User: The target is the bacterial FeMo cofactor biosynthesis protein NifB: MAYRIAVASTDGIVVNQHFGHAEKFHIIELDAETGKYEYKGTREVERVCQGHYHNDSSFDKVIDVLSDVHAVLVAKIGSGASQQLESRGLTVYEAPFPVEPLVEKIIADKLWEVDEWQYPTKN

The starting design is a 65-residue minibinder: QPNPYARRLDIPLSPEEFVMARRSNIAASGRVSEAEKRRIMAEAERRAAAGENNARSMSELVDLL

Where do they meet?

Expert: A short binder strand pairs with target V92 and E94 through the backbones of R7 and L9. Binder L9, I11 and L13 cover a largely hydrophobic surface including target Y93, F97, P98, L102 and I106. The binder's first helix lies against target V14, N16 and P98, and its third reaches P96, F97 and K76. Every structure and binding verdict here comes from computation, not experiment. Each mutant is compared with the incumbent, the best design so far.

User: Is N25H predicted to enhance binding?

Expert: Yes, by a large margin. In the first helix, binder N25 touches target N16 and hydrogen-bonds to its backbone. Histidine still touches N16, but also lies against target P96 and bonds to that backbone instead, while binder R22 loses its own bond there. Binder A55 also meets target F97. The ring probably suits this spot by combining a flat packing surface with hydrogen bonding. N25H becomes the incumbent.

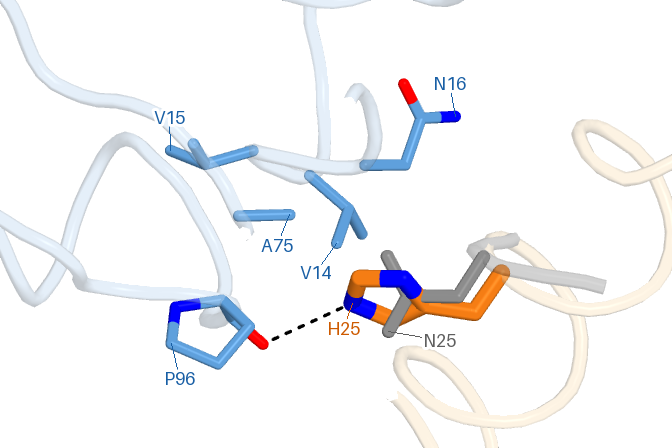
N25H is shown near target V14, N16 and P96, with the old side chain gray, the new one orange and target residues blue. The close-ups each come from a single predicted structure, whose polar contacts are dashed; the description keeps to bonds found in a majority of the models.

User: True or false: with A6P, the binder is predicted to bind less well than the incumbent.

Expert: True. Binder A6, in the loop before the strand, touches target E94. Proline adds contact with target I77 and S79, but binder N3 loses its hold on the I77 backbone, S79 and S82. The rigid ring may displace N3, though that need not be the cause of the decline. Alanine stays.

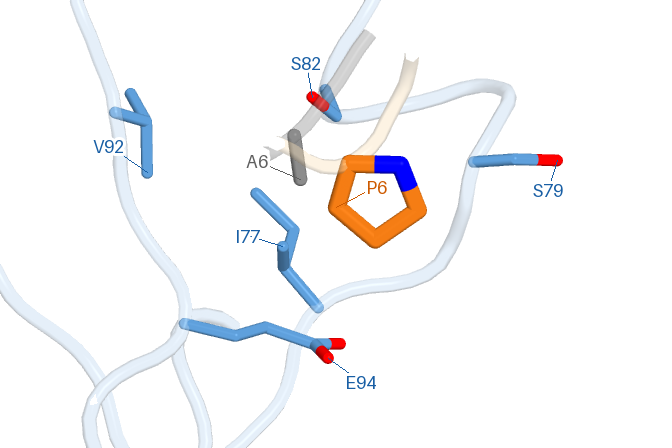
A6P is shown with target I77, S79, S82 and E94.

User: Is R8Y/A55I a predicted improvement on the incumbent?

Expert: No, a step backward. On the strand, binder R8 only grazes target E94, whereas tyrosine rests against E94 and F97. In the third helix, isoleucine keeps alanine's contact with F97. However, binder M58 loses F97 and binder A21 loses target V14. Extra bulk around F97 may crowd the existing packing, but neither substitution can be blamed alone. Both are dropped.

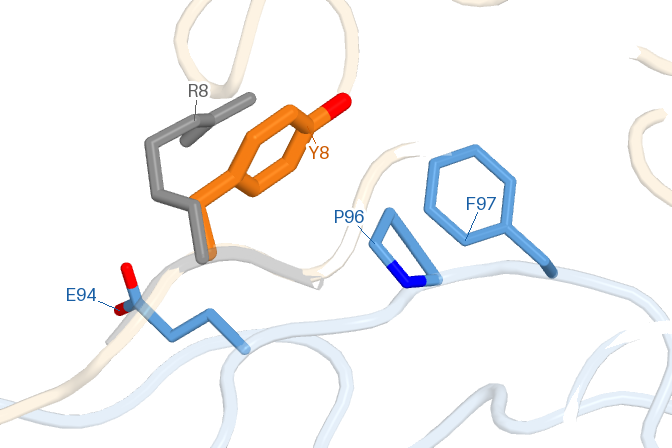
R8Y is shown beside target E94, P96 and F97.

User: Describe the predicted binding consequence of I11W/M20W.

Expert: Decline, and a steep one. Binder loop residue I11 sits among target F97, P101, L102 and K105, and tryptophan loses F97. In the first helix, M20 covers target I13, V14 and P98, while its replacement only brushes V14. Binder L9 and L13 lose hydrophobic contacts too. One or both rings are probably too large to seat properly, and neither is kept.

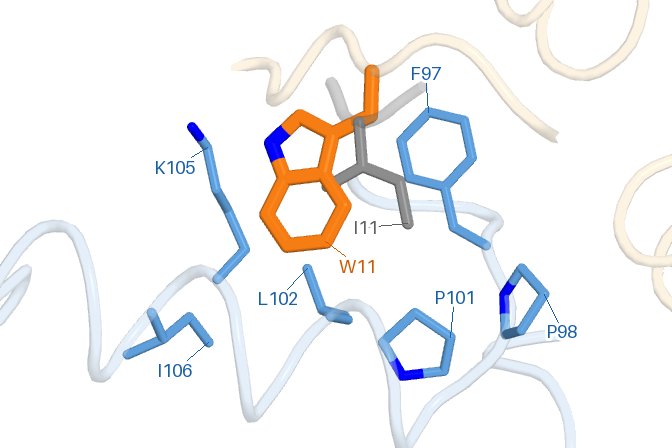
I11W is shown among target F97, P101, L102 and K105.

User: Does A49K enhance predicted binding?

Expert: No, it is essentially unaltered. Position 49 is in the binder's second helix, where neither alanine nor lysine makes lasting contact with the target, so the new charge has no evident partner. The incumbent stands.

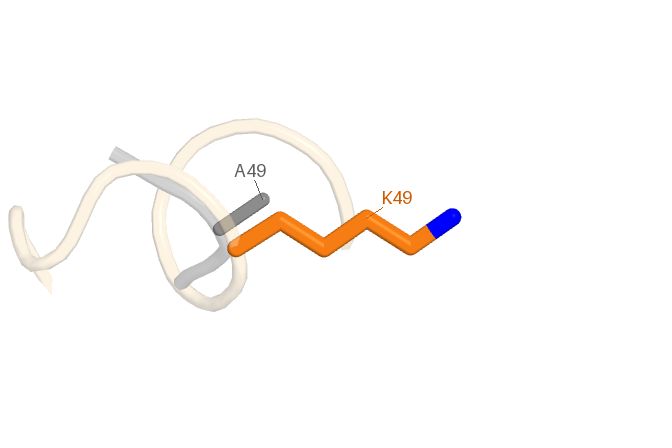
A49K is shown with no target residue close enough to draw.

User: True or false: I11M weakens predicted binding.

Expert: True. Methionine reaches the same target residues as isoleucine: F97, P101, L102 and K105. Nearby, binder L9 trades target L102 for A95, and binder E17 meets target P101. These contacts give no clear explanation, though the branched, less flexible isoleucine may fit more snugly. I11 stays.

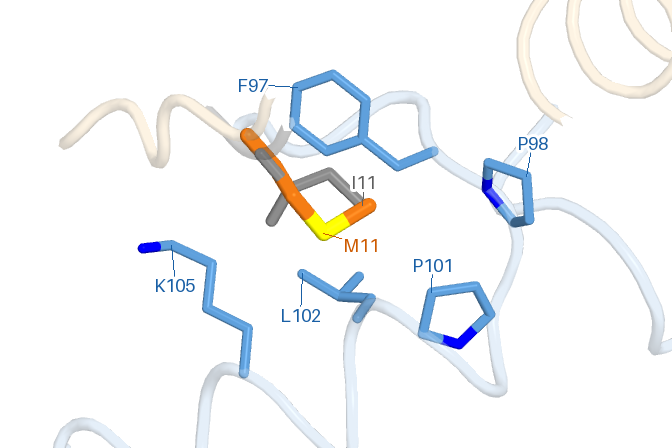
I11M is shown with target F97, P101, L102 and K105.

User: Is R22M/A55R expected to improve on the incumbent?

Expert: Yes, an improvement. At binder position 22, in the first helix, neither residue steadily engages the target. At 55, arginine retains the contact with target F97 and adds a hydrogen bond to the E94 backbone, although binder V62 leaves target A75 and P96. Arginine's long chain can lie along an aromatic ring while its tip donates a hydrogen bond. That is a plausible source of the gain, but the substitutions are not separated here. Both join N25H in the incumbent.

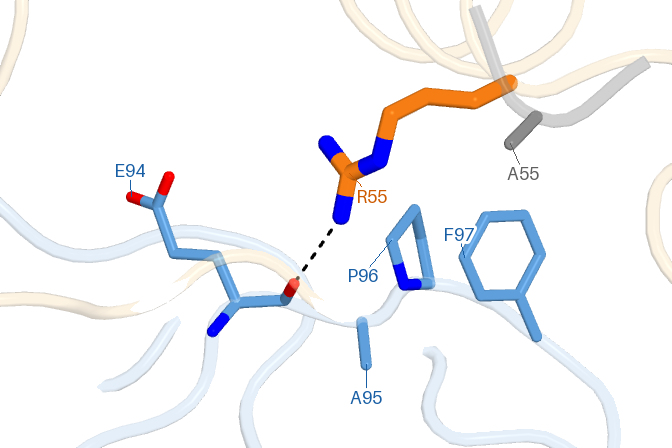
A55R is shown beside target E94, A95, P96 and F97.

User: What is the predicted effect of S59D on binding?

Expert: None. Binder S59, in the third helix, has no stable target contact, and aspartate only skims target P96, which offers no complementary charge. Serine stays.

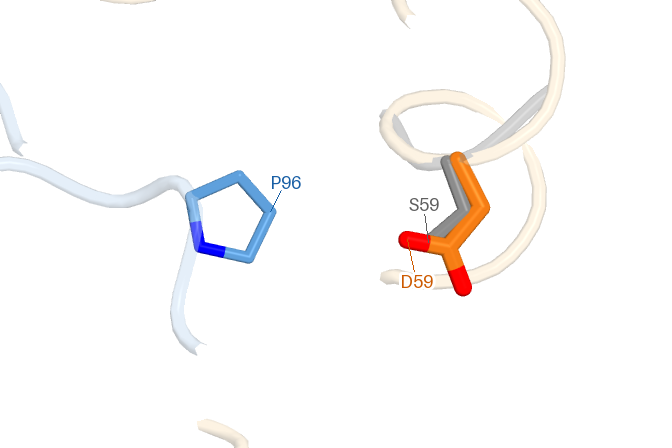
S59D is shown near target P96.

User: Does N3R/R7L enhance modelled binding?

Expert: No, it stays about level. In the binder's opening loop, residue 3 gives up target I77, S79 and S82 for a hydrogen bond to T91 and a salt bridge with D115. On the strand, leucine loses R7's contact with T91 and its salt bridge to D115, but keeps target Y93 and the backbone pairing with V92 and E94. The new arginine may simply take over from the old one. Neither substitution is carried forward.

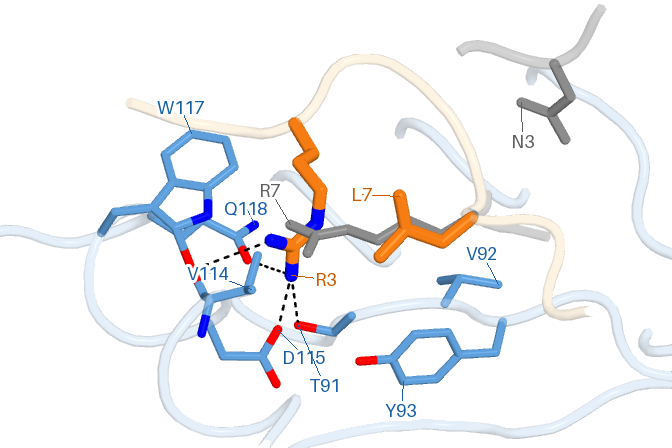
N3R/R7L is shown near target T91, Y93 and D115, with the old binder laid onto the new pose.

User: True or false: Y5N/S24L is expected to bind less well than the incumbent.

Expert: False; it is predicted to bind about as well. Binder loop residue Y5 leans on target S82 and Q83, while asparagine hardly reaches Q83. In the first helix, S24 touches target V14 and hydrogen-bonds to D11 and N16, whereas leucine settles against I13 and P98. Contacts shift elsewhere too, including loss of binder R7's backbone bond to target V92. New hydrophobic packing may offset the losses. The incumbent is unchanged.

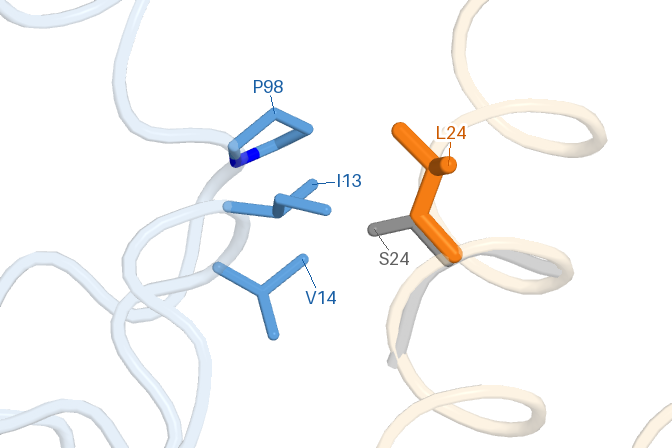
S24L is shown with target I13, V14 and P98, with the old binder laid onto the new pose.

User: Is A6P predicted to be an improvement when made in the current incumbent?

Expert: No, roughly equal. Binder A6 touches target V92 and E94, and proline touches I77, S82 and E94. Binder N3 again loses its contacts, but now binder R55 gains a salt bridge with target E94. That may compensate in a way the earlier A55 could not, suggesting that a substitution's cost depends on its surroundings. Alanine remains.

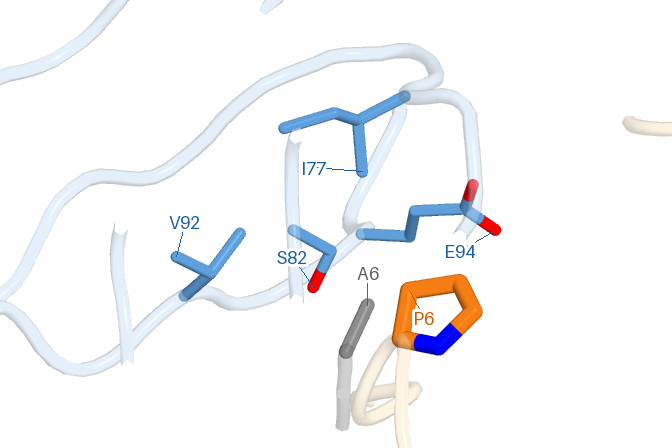
A6P is shown beside target I77, S82, V92 and E94.

User: Give a verdict on the predicted binding consequence of H25N/D63N.

Expert: Decline, and a large one. Binder H25 spans target V14, N16 and P96. Asparagine keeps N16 and bonds to the target V15 backbone, but loses V14 and both the packing and the hydrogen bond at P96. In the third helix, D63N removes a salt bridge with target K76. Binder L9 also loses its backbone bond to target E94, and binder M20 slips off target I13 and V14. This mutant alone cannot apportion the damage, and it is discarded.

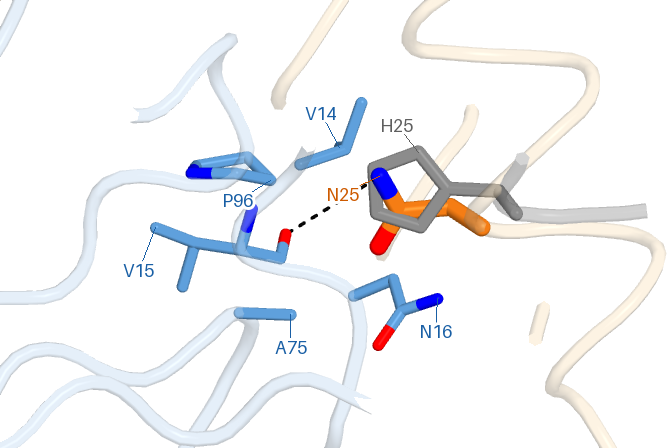
H25N is shown with target V14, V15, N16 and P96.

User: Is A6S/R55K predicted to enhance binding?

Expert: No, to reduce it. Serine keeps binder A6's contacts with target V92 and E94 and adds a hydrogen bond to E94. Lysine still lies against target F97 but lacks R55's bond to the E94 backbone. Positive charge alone may therefore be insufficient at 55, although the serine could also contribute. Neither is kept.

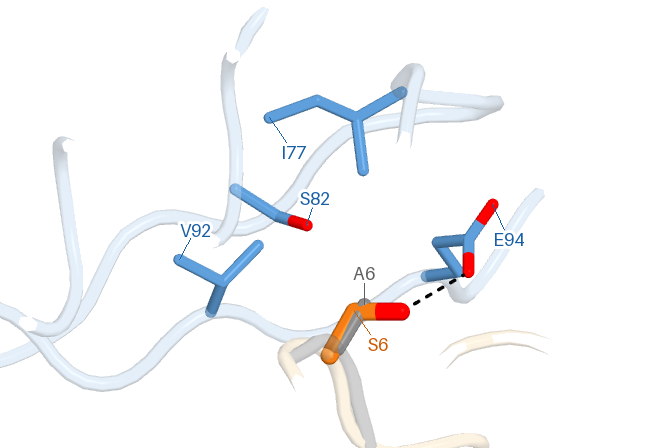
A6S is shown near target S82, V92 and E94.

User: True or false: Y5F/A6V lowers computed binding.

Expert: False; it holds about steady. Phenylalanine preserves binder Y5's contacts with target S82 and Q83 and adds E86, suggesting that the hydroxyl is dispensable. Valine keeps target V92 but loses E94, and binder N3 loses its bond to the target I77 backbone. These small trades in the loop may cancel out. The incumbent stands.

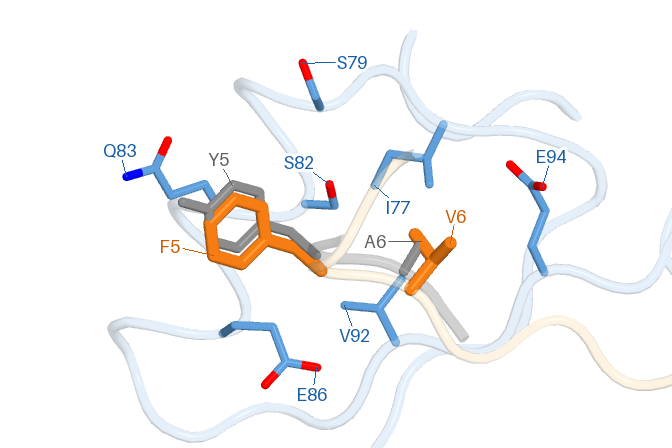
Y5F/A6V is shown with target S82, Q83, E86, V92 and E94.

User: Is H25N on its own a predicted improvement?

Expert: No, a step backward. Asparagine again bonds to the target V15 backbone and touches N16, giving up histidine's contacts with V14 and P96. Binder M20 loses target I13, and binder A21 loses V14, so histidine seems to help seat the first helix. The decline is smaller than with H25N/D63N, implying that D63N adds to the damage in that pair. H25 stays.

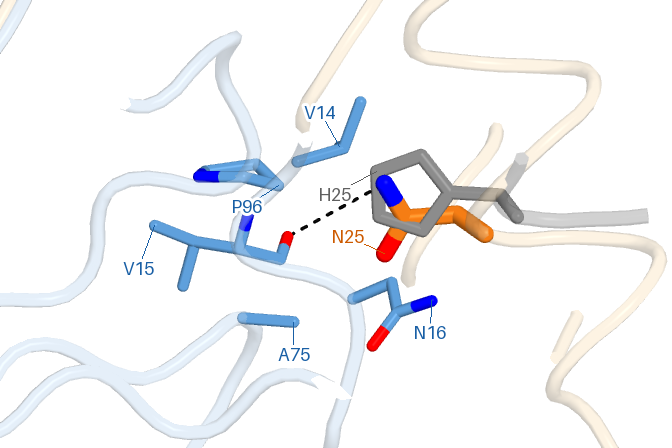
H25N is shown beside target V14, V15, N16 and P96.

User: What effect is R7V/R8H expected to have on binding?

Expert: None. Valine loses binder R7's contact with target T91 and its salt bridge to D115, yet retains Y93 and the backbone bonds to V92 and E94. Histidine replaces binder R8's salt bridge to target E94 with a hydrogen bond. This stretch of strand probably relies more on its backbone than on its charges. Both arginines stay.

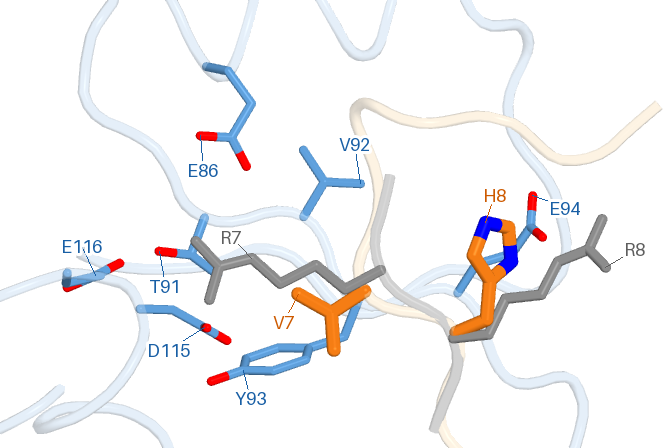
R7V/R8H is shown with target T91, V92, Y93, E94 and D115.

User: Does D63Q enhance predicted binding?

Expert: No, it is about the same. Binder D63 forms a salt bridge with target K76, while glutamine finds no lasting partner. The bridge appears dispensable with H25 present, so its loss alone does not readily explain the steeper fall with H25N/D63N. Aspartate stays.

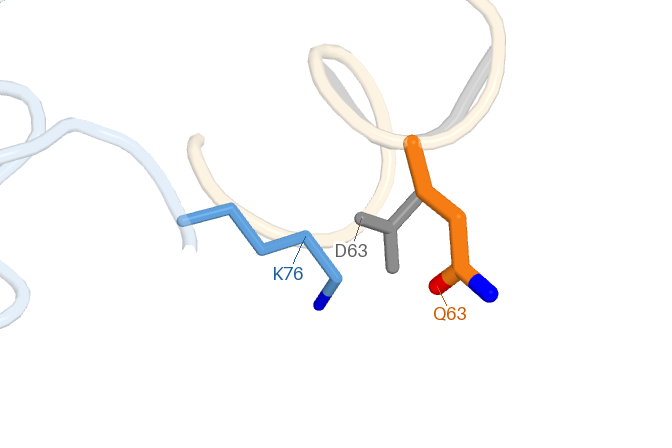
D63Q is shown near target K76.

User: Which design is best overall?

Expert: The N25H/R22M/A55R mutant, which is predicted to bind far better than the start and has a confidently modelled interface.

Its sequence is: QPNPYARRLDIPLSPEEFVMAMRSHIAASGRVSEAEKRRIMAEAERRAAAGENNRRSMSELVDLL

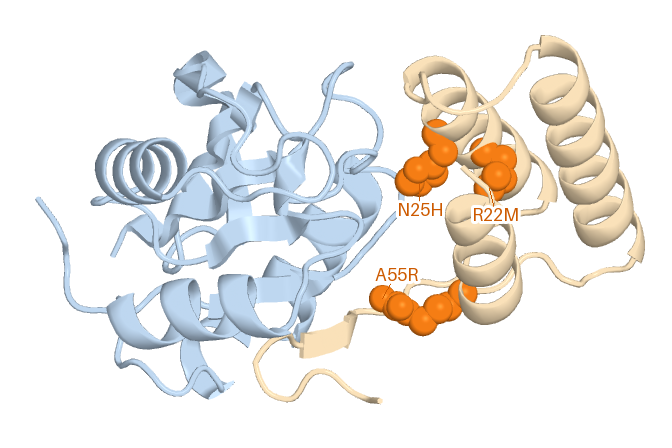
The whole final complex is shown with the target pale blue, the binder pale orange and the side chains that differ from the start as orange spheres.

User: What does this target want from a binder?

Expert: The predictions favor a binder strand paired with target V92 and E94, followed by aliphatic side chains at binder L9, I11 and L13 over the hydrophobic surface around target Y93, F97 and L102. Binder M20 extends that packing to target I13, V14 and P98.

The clearest preference is histidine at binder position 25, which both rests on target P96 and bonds to its backbone. Arginine at binder position 55 similarly combines packing against target F97 with a bond to the E94 backbone, though its support comes only from paired substitutions.

The predictions argue against asparagine at binder position 25, methionine at 11, tryptophans together at 11 and 20, and the pairs R8Y/A55I and A6S/R55K. Proline at 6 is neutral at best. The substitutions tried at 3, 5, 7, 24, 49 and 59, several in pairs, are tolerated without gain, as is D63Q. Overall, close fit and hydrogen bonds to the target's backbone appear to count for more than added bulk or charge.